Designing a minibinder against a Streptomyces DsbA family protein

This site asks a binder to cover exposed hydrophobic side chains while accommodating the carboxylates and polar loop residues around them. Burying a greasy patch usually pays, whereas burying a charge without a partner usually costs. The target is a DsbA family protein from an unclassified Streptomyces, possibly a single domain of it, and the binder is a helical minibinder of 78 residues. All structures and outcomes here come from prediction, not from measured affinities.

Target sequence: MSDSSPARPVVLDVWCELQCPDCRSALEDVRALRARYGDRLDVRLRHFPLEKHQHAYAAAQAAEEAYEQGQGWPYTEAVLARTEELAAQGEPLLLEIAGELGLDADEFDTVLIDGRHMLTVDADQAEGKAIGVTGTPTYVIGGERLDGGKSQQGLRERIEEIADRLLAAGGE

Starting binder: QYAIRHLISVVMAQLWQAFGLKSPKNREIIKRVRRKFMAALNANPGEPVEDIMDRVEAALPPDERAMFQEFRRFWRAN

The predicted pose of the binder on its target:
Amino acid sequence: MSDSSPARPVVLDVWCELQCPDCRSALEDVRALRARYGDRLDVRLRHFPLEKHQHAYAAAQAAEEAYEQGQGWPYTEAVLARTEELAAQGEPLLLEIAGELGLDADEFDTVLIDGRHMLTVDADQAEGKAIGVTGTPTYVIGGERLDGGKSQQGLRERIEEIADRLLAAGGE
Amino acid sequence: QYAIRHLISVVMAQLWQAFGLKSPKNREIIKRVRRKFMAALNANPGEPVEDIMDRVEAALPPDERAMFQEFRRFWRAN
Repeated sequence: MSDSSPARPVVLDVWCELQCPDCRSALEDVRALRARYGDRLDVRLRHFPLEKHQHAYAAAQAAEEAYEQGQGWPYTEAVLARTEELAAQGEPLLLEIAGELGLDADEFDTVLIDGRHMLTVDADQAEGKAIGVTGTPTYVIGGERLDGGKSQQGLRERIEEIADRLLAAGGE
Repeated sequence: QYAIRHLISVVMAQLWQAFGLKSPKNREIIKRVRRKFMAALNANPGEPVEDIMDRVEAALPPDERAMFQEFRRFWRAN
């Protein structure tokens, strides 16, 4: 299967955290981009838990487990739809959402304790800081960093413009 | 609050590796202790974490208290 795919999908990194309302607002654009480009665009969730959001780190670990169980984007979207509840309830909400999606709740409880995803979350955050990410969401595509914090206006169009250019260059 | 919760995650992972890997009983004790500690943190957002830890420790039943004392040993080492 992977051998028959495009040799070089375009990568879109999205530095994001799951207690962030601006990341919730970005979901429509992310869905549209994934639908438009399919396998030609690799949209990657990169963790950037913000210091001001007390449950963002736990949510990032939970999202990684959901990705390993094959439901990463559904889980991410479900948590982002409920950012005020996450702020108020914390980890019980993360487990509740896992159960609603039919994920293994015992594994989710363990994941928040045993640290298995901490290295991935910490590495994403460190890389984000190194490339100048200061807020979420922040997009990186084709070496260009696009700040989506307070406004998503025009960002999807710019991402599409870059993706189209890169795909055309790689094709011929 | 982020820095404290990140450190709690680090220390809980250390506790799990030291006591939980080959003991289902210890895994359940760690889960109960963590749940009670995190609930106390969420209920008391402005309180110094060490004061919350003192109160949680005093309230825990003996097997959970012993495990929380191990958590606090790891906490002081970080």

At the start, the binder's first helix runs past the target's P49 to Q54 loop, Y57 and M118, while its second helix faces E91 and the stretch from D109 to I113. Swaps are always in the binder, and each round builds on the running best, initially the starting design.

1. The swaps are Q to N at position 1, H to K at position 6 and N to D at position 42. Binder Q1 grazes target Q54, H6 rests on Y57 and hydrogen-bonds to D122, and N42 skims H55 and Q89. The trio is predicted to outperform the starting design and becomes the running best. K6 stays against Y57 and forms a salt bridge with D122, N1 gains a backbone hydrogen bond to Q54, and D42 remains peripheral. A full positive charge plausibly suits D122, but no swap can be credited alone.

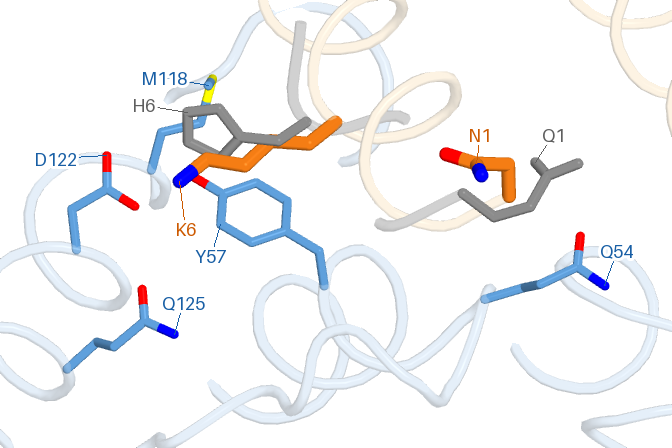
H to K at position 6 and Q to N at position 1 near target Q54, Y57 and D122, with old side chains gray, new ones orange and target residues blue. These views use one predicted model apiece and draw its polar contacts as dashes; the text goes by what most predictions agree on, which may be fewer bonds.

2. The swap is R to P at position 34, where arginine forms a salt bridge with target E91, hydrogen-bonds to the L112 backbone and lies against L112 and I113. Proline greatly loosens the predicted grip and is dropped. P34 makes no lasting contact with the target. It cannot reach or pair with E91, and its missing backbone NH may also disturb the second helix.

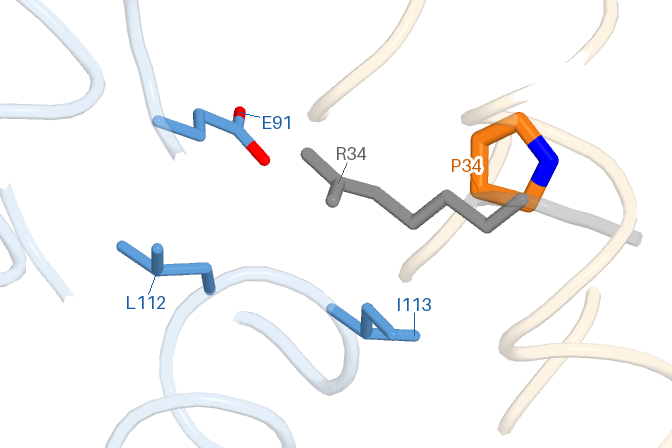
R to P at position 34, with target E91, L112 and I113.

3. This round combines Y to Q at position 2, K to S at position 6 and D to R at position 42. Binder Y2 nestles against target P49, L50, E51 and Y57, K6 touches Y57 and D122, and D42 sits at the rim. The variant is predicted to engage far less tightly and is set aside. It has no reliable modelled placement, so its contacts cannot be read. Losing an aromatic ring and a charge pair together is a plausible cause, though the charge reversal at 42 may contribute.

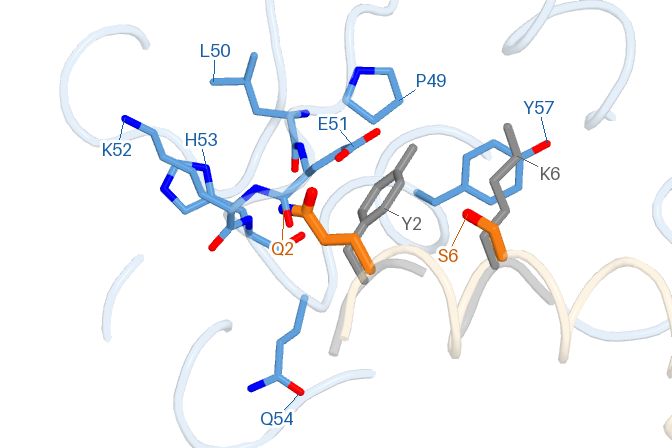
Y to Q at position 2 and K to S at position 6, laid onto the earlier design's pose beside target P49 to Q54 and Y57.

4. The swap is R to Q at position 34, whose arginine spans target E91, L112 and I113. With glutamine, the design becomes a much weaker predicted binder and is not kept. Q34 touches only I113. Since glutamine is comfortable in helices, the likely cause is the lost contact with E91 and L112.

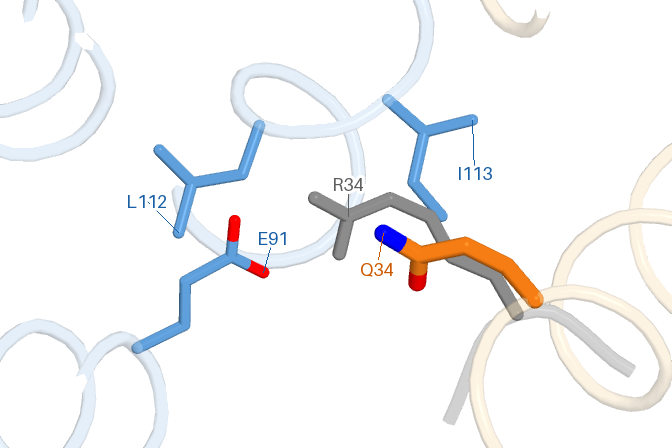
R to Q at position 34, with target E91, L112 and I113.

5. The swaps are R to N at position 5, I to L at position 30 and K to L at position 31. Binder R5 hydrogen-bonds to target Q54 and leans on Q54 and H55, I30 grazes I113, and K31 hydrogen-bonds to T110 and touches I113. The complex shows impaired predicted binding, and the running best stays. N5 bonds to the Q54 backbone but leaves H55, L30 remains marginal, and L31 meets D109 and I113 without the T110 bond. Shorter reach at 5 or lost polarity at 31 could be responsible.

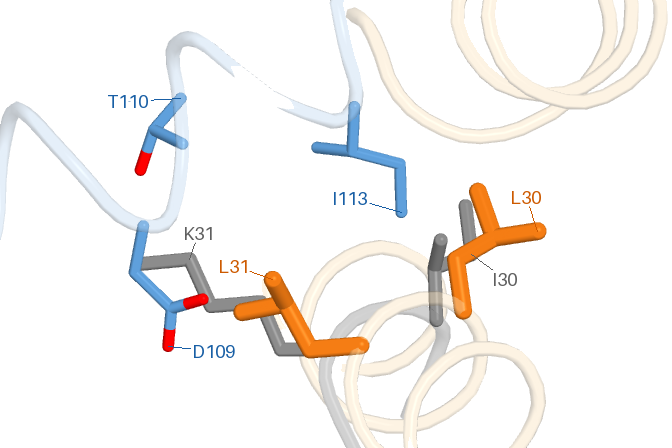
K to L at position 31 and I to L at position 30, with target D109, T110 and I113.

6. The swap is R to Q at position 5, where arginine contacts target Q54 and H55. The variant is predicted to underperform the running best by a wide margin and is discarded. Q5 still touches Q54 but loses the hydrogen bond and H55, and binder N1 and Y2 also give up loop contacts. Arginine's length and hydrogen-bonding tip probably help seat this end of the helix.

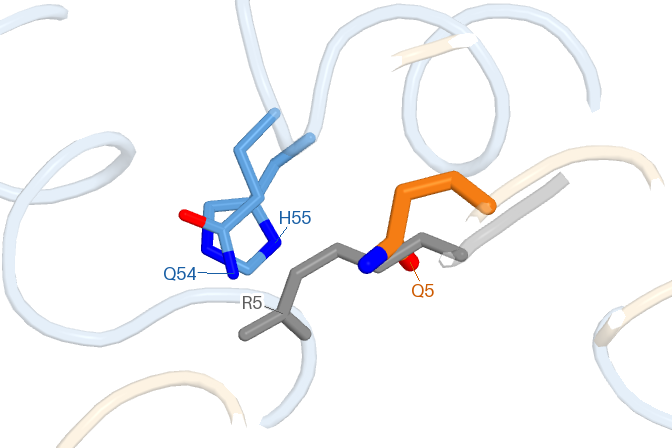
R to Q at position 5, with target Q54 and H55.

7. The swap is K to F at position 6, whose lysine lies along target Y57 and pairs with D122. Phenylalanine loosens the predicted grip and is not retained. The ring touches Y57 and M118 but offers D122 no partner. Added hydrophobic contact apparently does not repay the lost salt bridge.

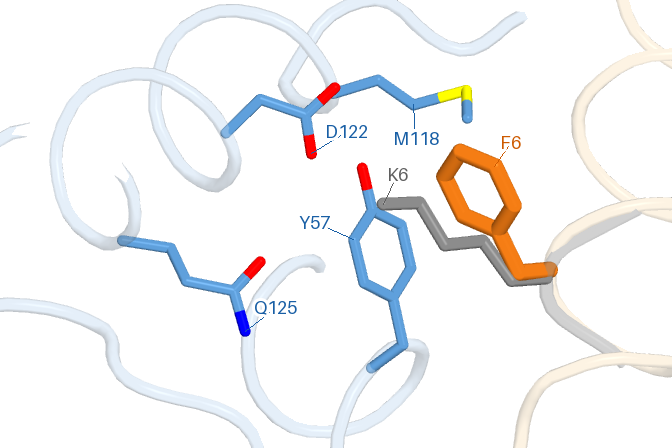
K to F at position 6, with target Y57, M118, D122 and Q125.

8. The swap is R to Y at position 35, where arginine has no persistent target contact in the running best. The variant is expected to bind about as tightly, and the running best is unchanged. Y35 finds no lasting partner either, which probably explains the indifference.

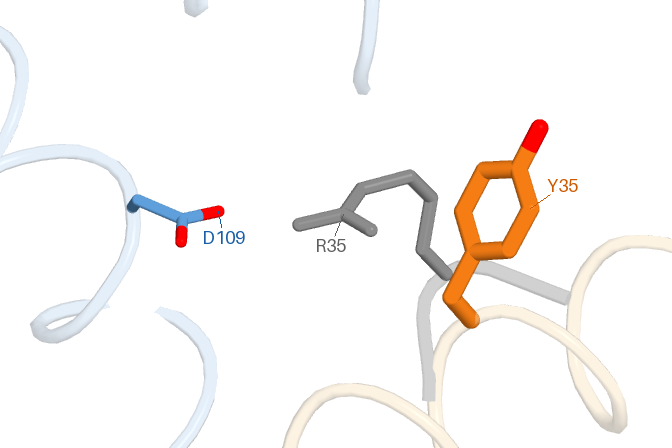
R to Y at position 35, near target D109.

9. The swap is R to Y at position 34, where arginine pairs with target E91 and contacts L112 and I113. The design becomes a tighter predicted binder and takes over as the running best. Y34 hydrogen-bonds to E91 and lies against E91 and I113. Nearby, binder R35 regains a salt bridge to D109 that was lost in round 1, and K31 now pairs with D109 too. Across the residues tried at 34, reaching E91 while covering I113 seems to matter more than charge, and a rigid ring may do this more economically than flexible arginine.

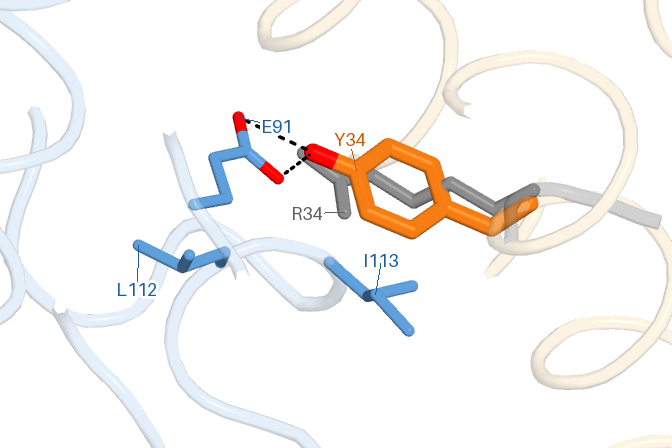
R to Y at position 34, with target E91, L112 and I113.

10. The swaps are R to L at position 5, K to G at position 6 and K to H at position 31. Binder R5 holds target Q54 and H55, K6 holds Y57 and D122, and K31 lies across D109, T110 and I113. Predicted binding is severely impaired, and none of the swaps carries forward. L5 merely touches Q54 and G6 loses contact, while H31 trades its salt bridge for hydrogen bonds to D109 and T110. Rounds 6 and 7 suggest that the losses at 5 and 6 dominate, and glycine may also weaken the helix.

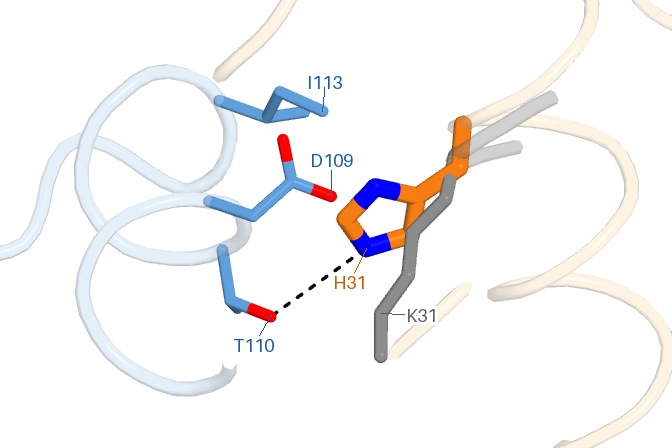
K to H at position 31, with target D109, T110 and I113.

11. This round brings S to N at position 9, M to L at position 12 and K to N at position 31. Binder S9 skims target Y57, Q61 and M118, M12 rests on I113, and K31 pairs with D109 beside T110 and I113. The set is predicted to underperform the running best and is dropped. N9 touches M118 and hydrogen-bonds to Q61 and the L112 and I113 backbones. However, L12 only brushes I113, and N31 exchanges the salt bridge for a bond to the D109 backbone. These losses may outweigh the new hydrogen bonds, which must compete with water.

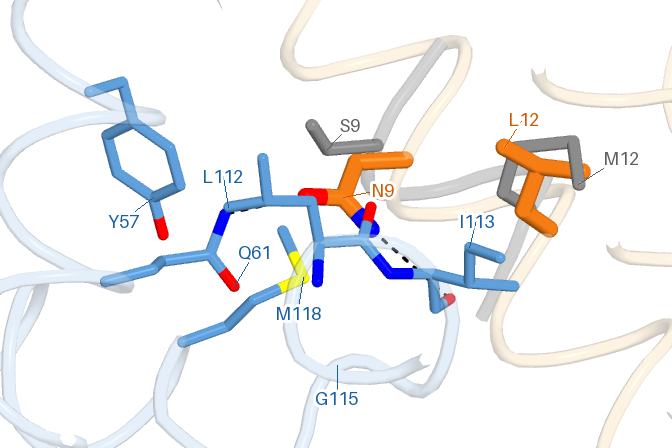
S to N at position 9 and M to L at position 12, with target Q61, L112, I113 and M118.

12. The swap is V to I at position 10, where valine sits against target M118. The predicted grip is essentially unchanged, so valine stays. I10 makes the same contact, suggesting that either branched hydrophobic side chain serves.

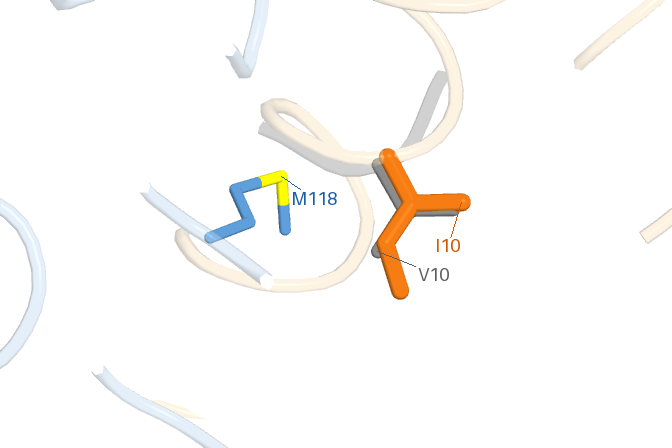
V to I at position 10, with target M118.

13. The swaps are Y to F at position 2, I to L at position 30 and R to Y at position 35. Binder Y2 contacts target P49, L50, E51 and Y57, I30 grazes I113, and R35 now forms a salt bridge and a backbone hydrogen bond with D109. The variant is predicted to engage less tightly and is set aside. F2 and L30 keep their predecessors' contacts, while Y35 leaves D109 for L95. The lost charge pair, absent from the running best in round 8, is a likely but not isolated cause.

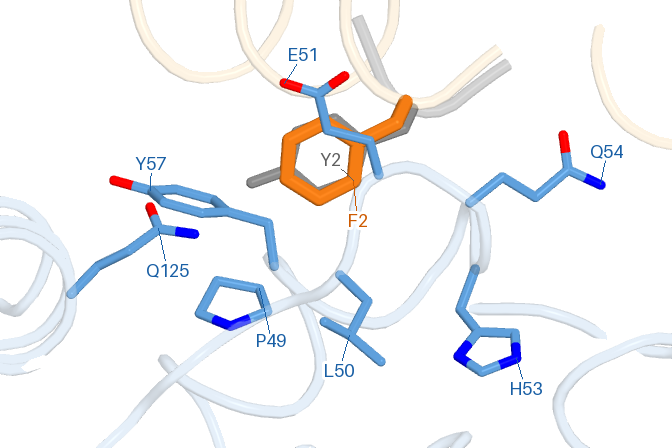
Y to F at position 2, with target P49, L50, E51 and Y57.

14. The swap is R to S at position 35, whose arginine holds the side chain and backbone of target D109. The design becomes a weaker predicted binder, and arginine stays. S35 has no stable contact, and binder N1 and R5 lose their hydrogen bonds to Q54. Arginine here seems valuable when it actually engages D109, as it does alongside Y34.

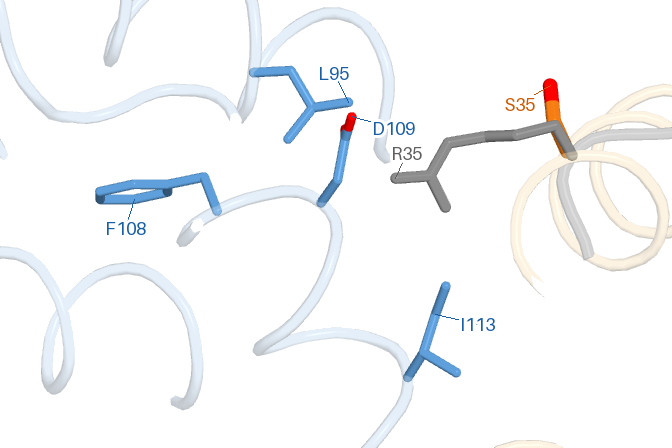
R to S at position 35, with target L95, F108, D109 and I113.

15. The swaps are R to Q at position 5, K to R at position 6 and I to K at position 30. Binder R5 holds target Q54 and H55, K6 holds Y57 and D122, and I30 skims I113. The complex shows greatly impaired predicted binding and is not kept. R6 preserves lysine's contacts and K30 adds a salt bridge to D114, but Q5 only brushes the target and binder A13 loses its backbone bond to I113. Glutamine at 5 is the leading suspect, given its cost alone in round 6.

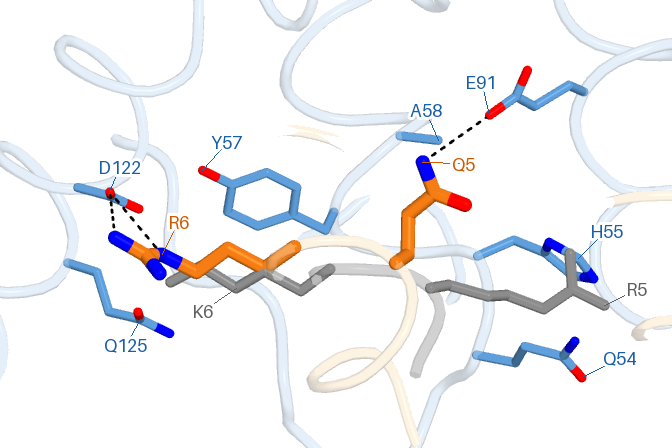
K to R at position 6 and R to Q at position 5, with target Q54, H55, Y57 and D122.

The best design is that of round 9, which carries N1, K6, Y34 and D42. Its modelled interface is confident, and it is predicted to bind far better than the start.

Final binder: NYAIRKLISVVMAQLWQAFGLKSPKNREIIKRVYRKFMAALDANPGEPVEDIMDRVEAALPPDERAMFQEFRRFWRAN

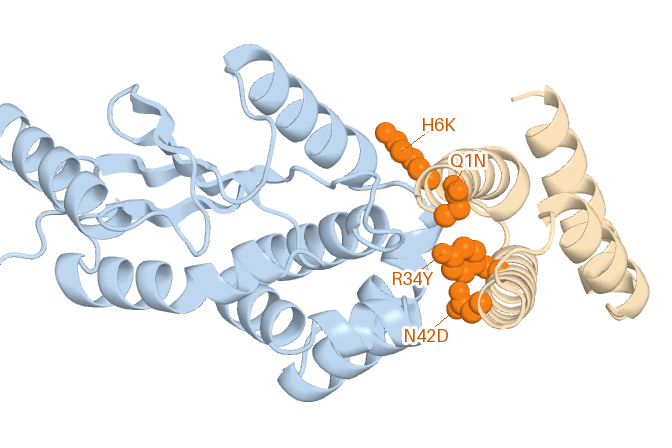
The final complex, with the target pale blue, the binder pale orange and side chains that differ from the start as orange spheres.

On the binder's first helix, the predictions favor arginine at 5 for target Q54 and H55, a long cation at 6 for Y57 and D122, and valine or isoleucine at 10 for M118. Tyrosine at 2 covers the P49 to E51 loop, and M12, A13 and W16 gather around target I113, though none of these is tested alone. On the second helix, they favor tyrosine at 34 to span E91 and I113, with arginine at 35 and, less certainly, lysine at 31 facing D109. They disfavor shorter side chains at 5, proline or glutamine at 34, and swaps that leave D122 or D109 without a charged partner, even when new contacts appear elsewhere.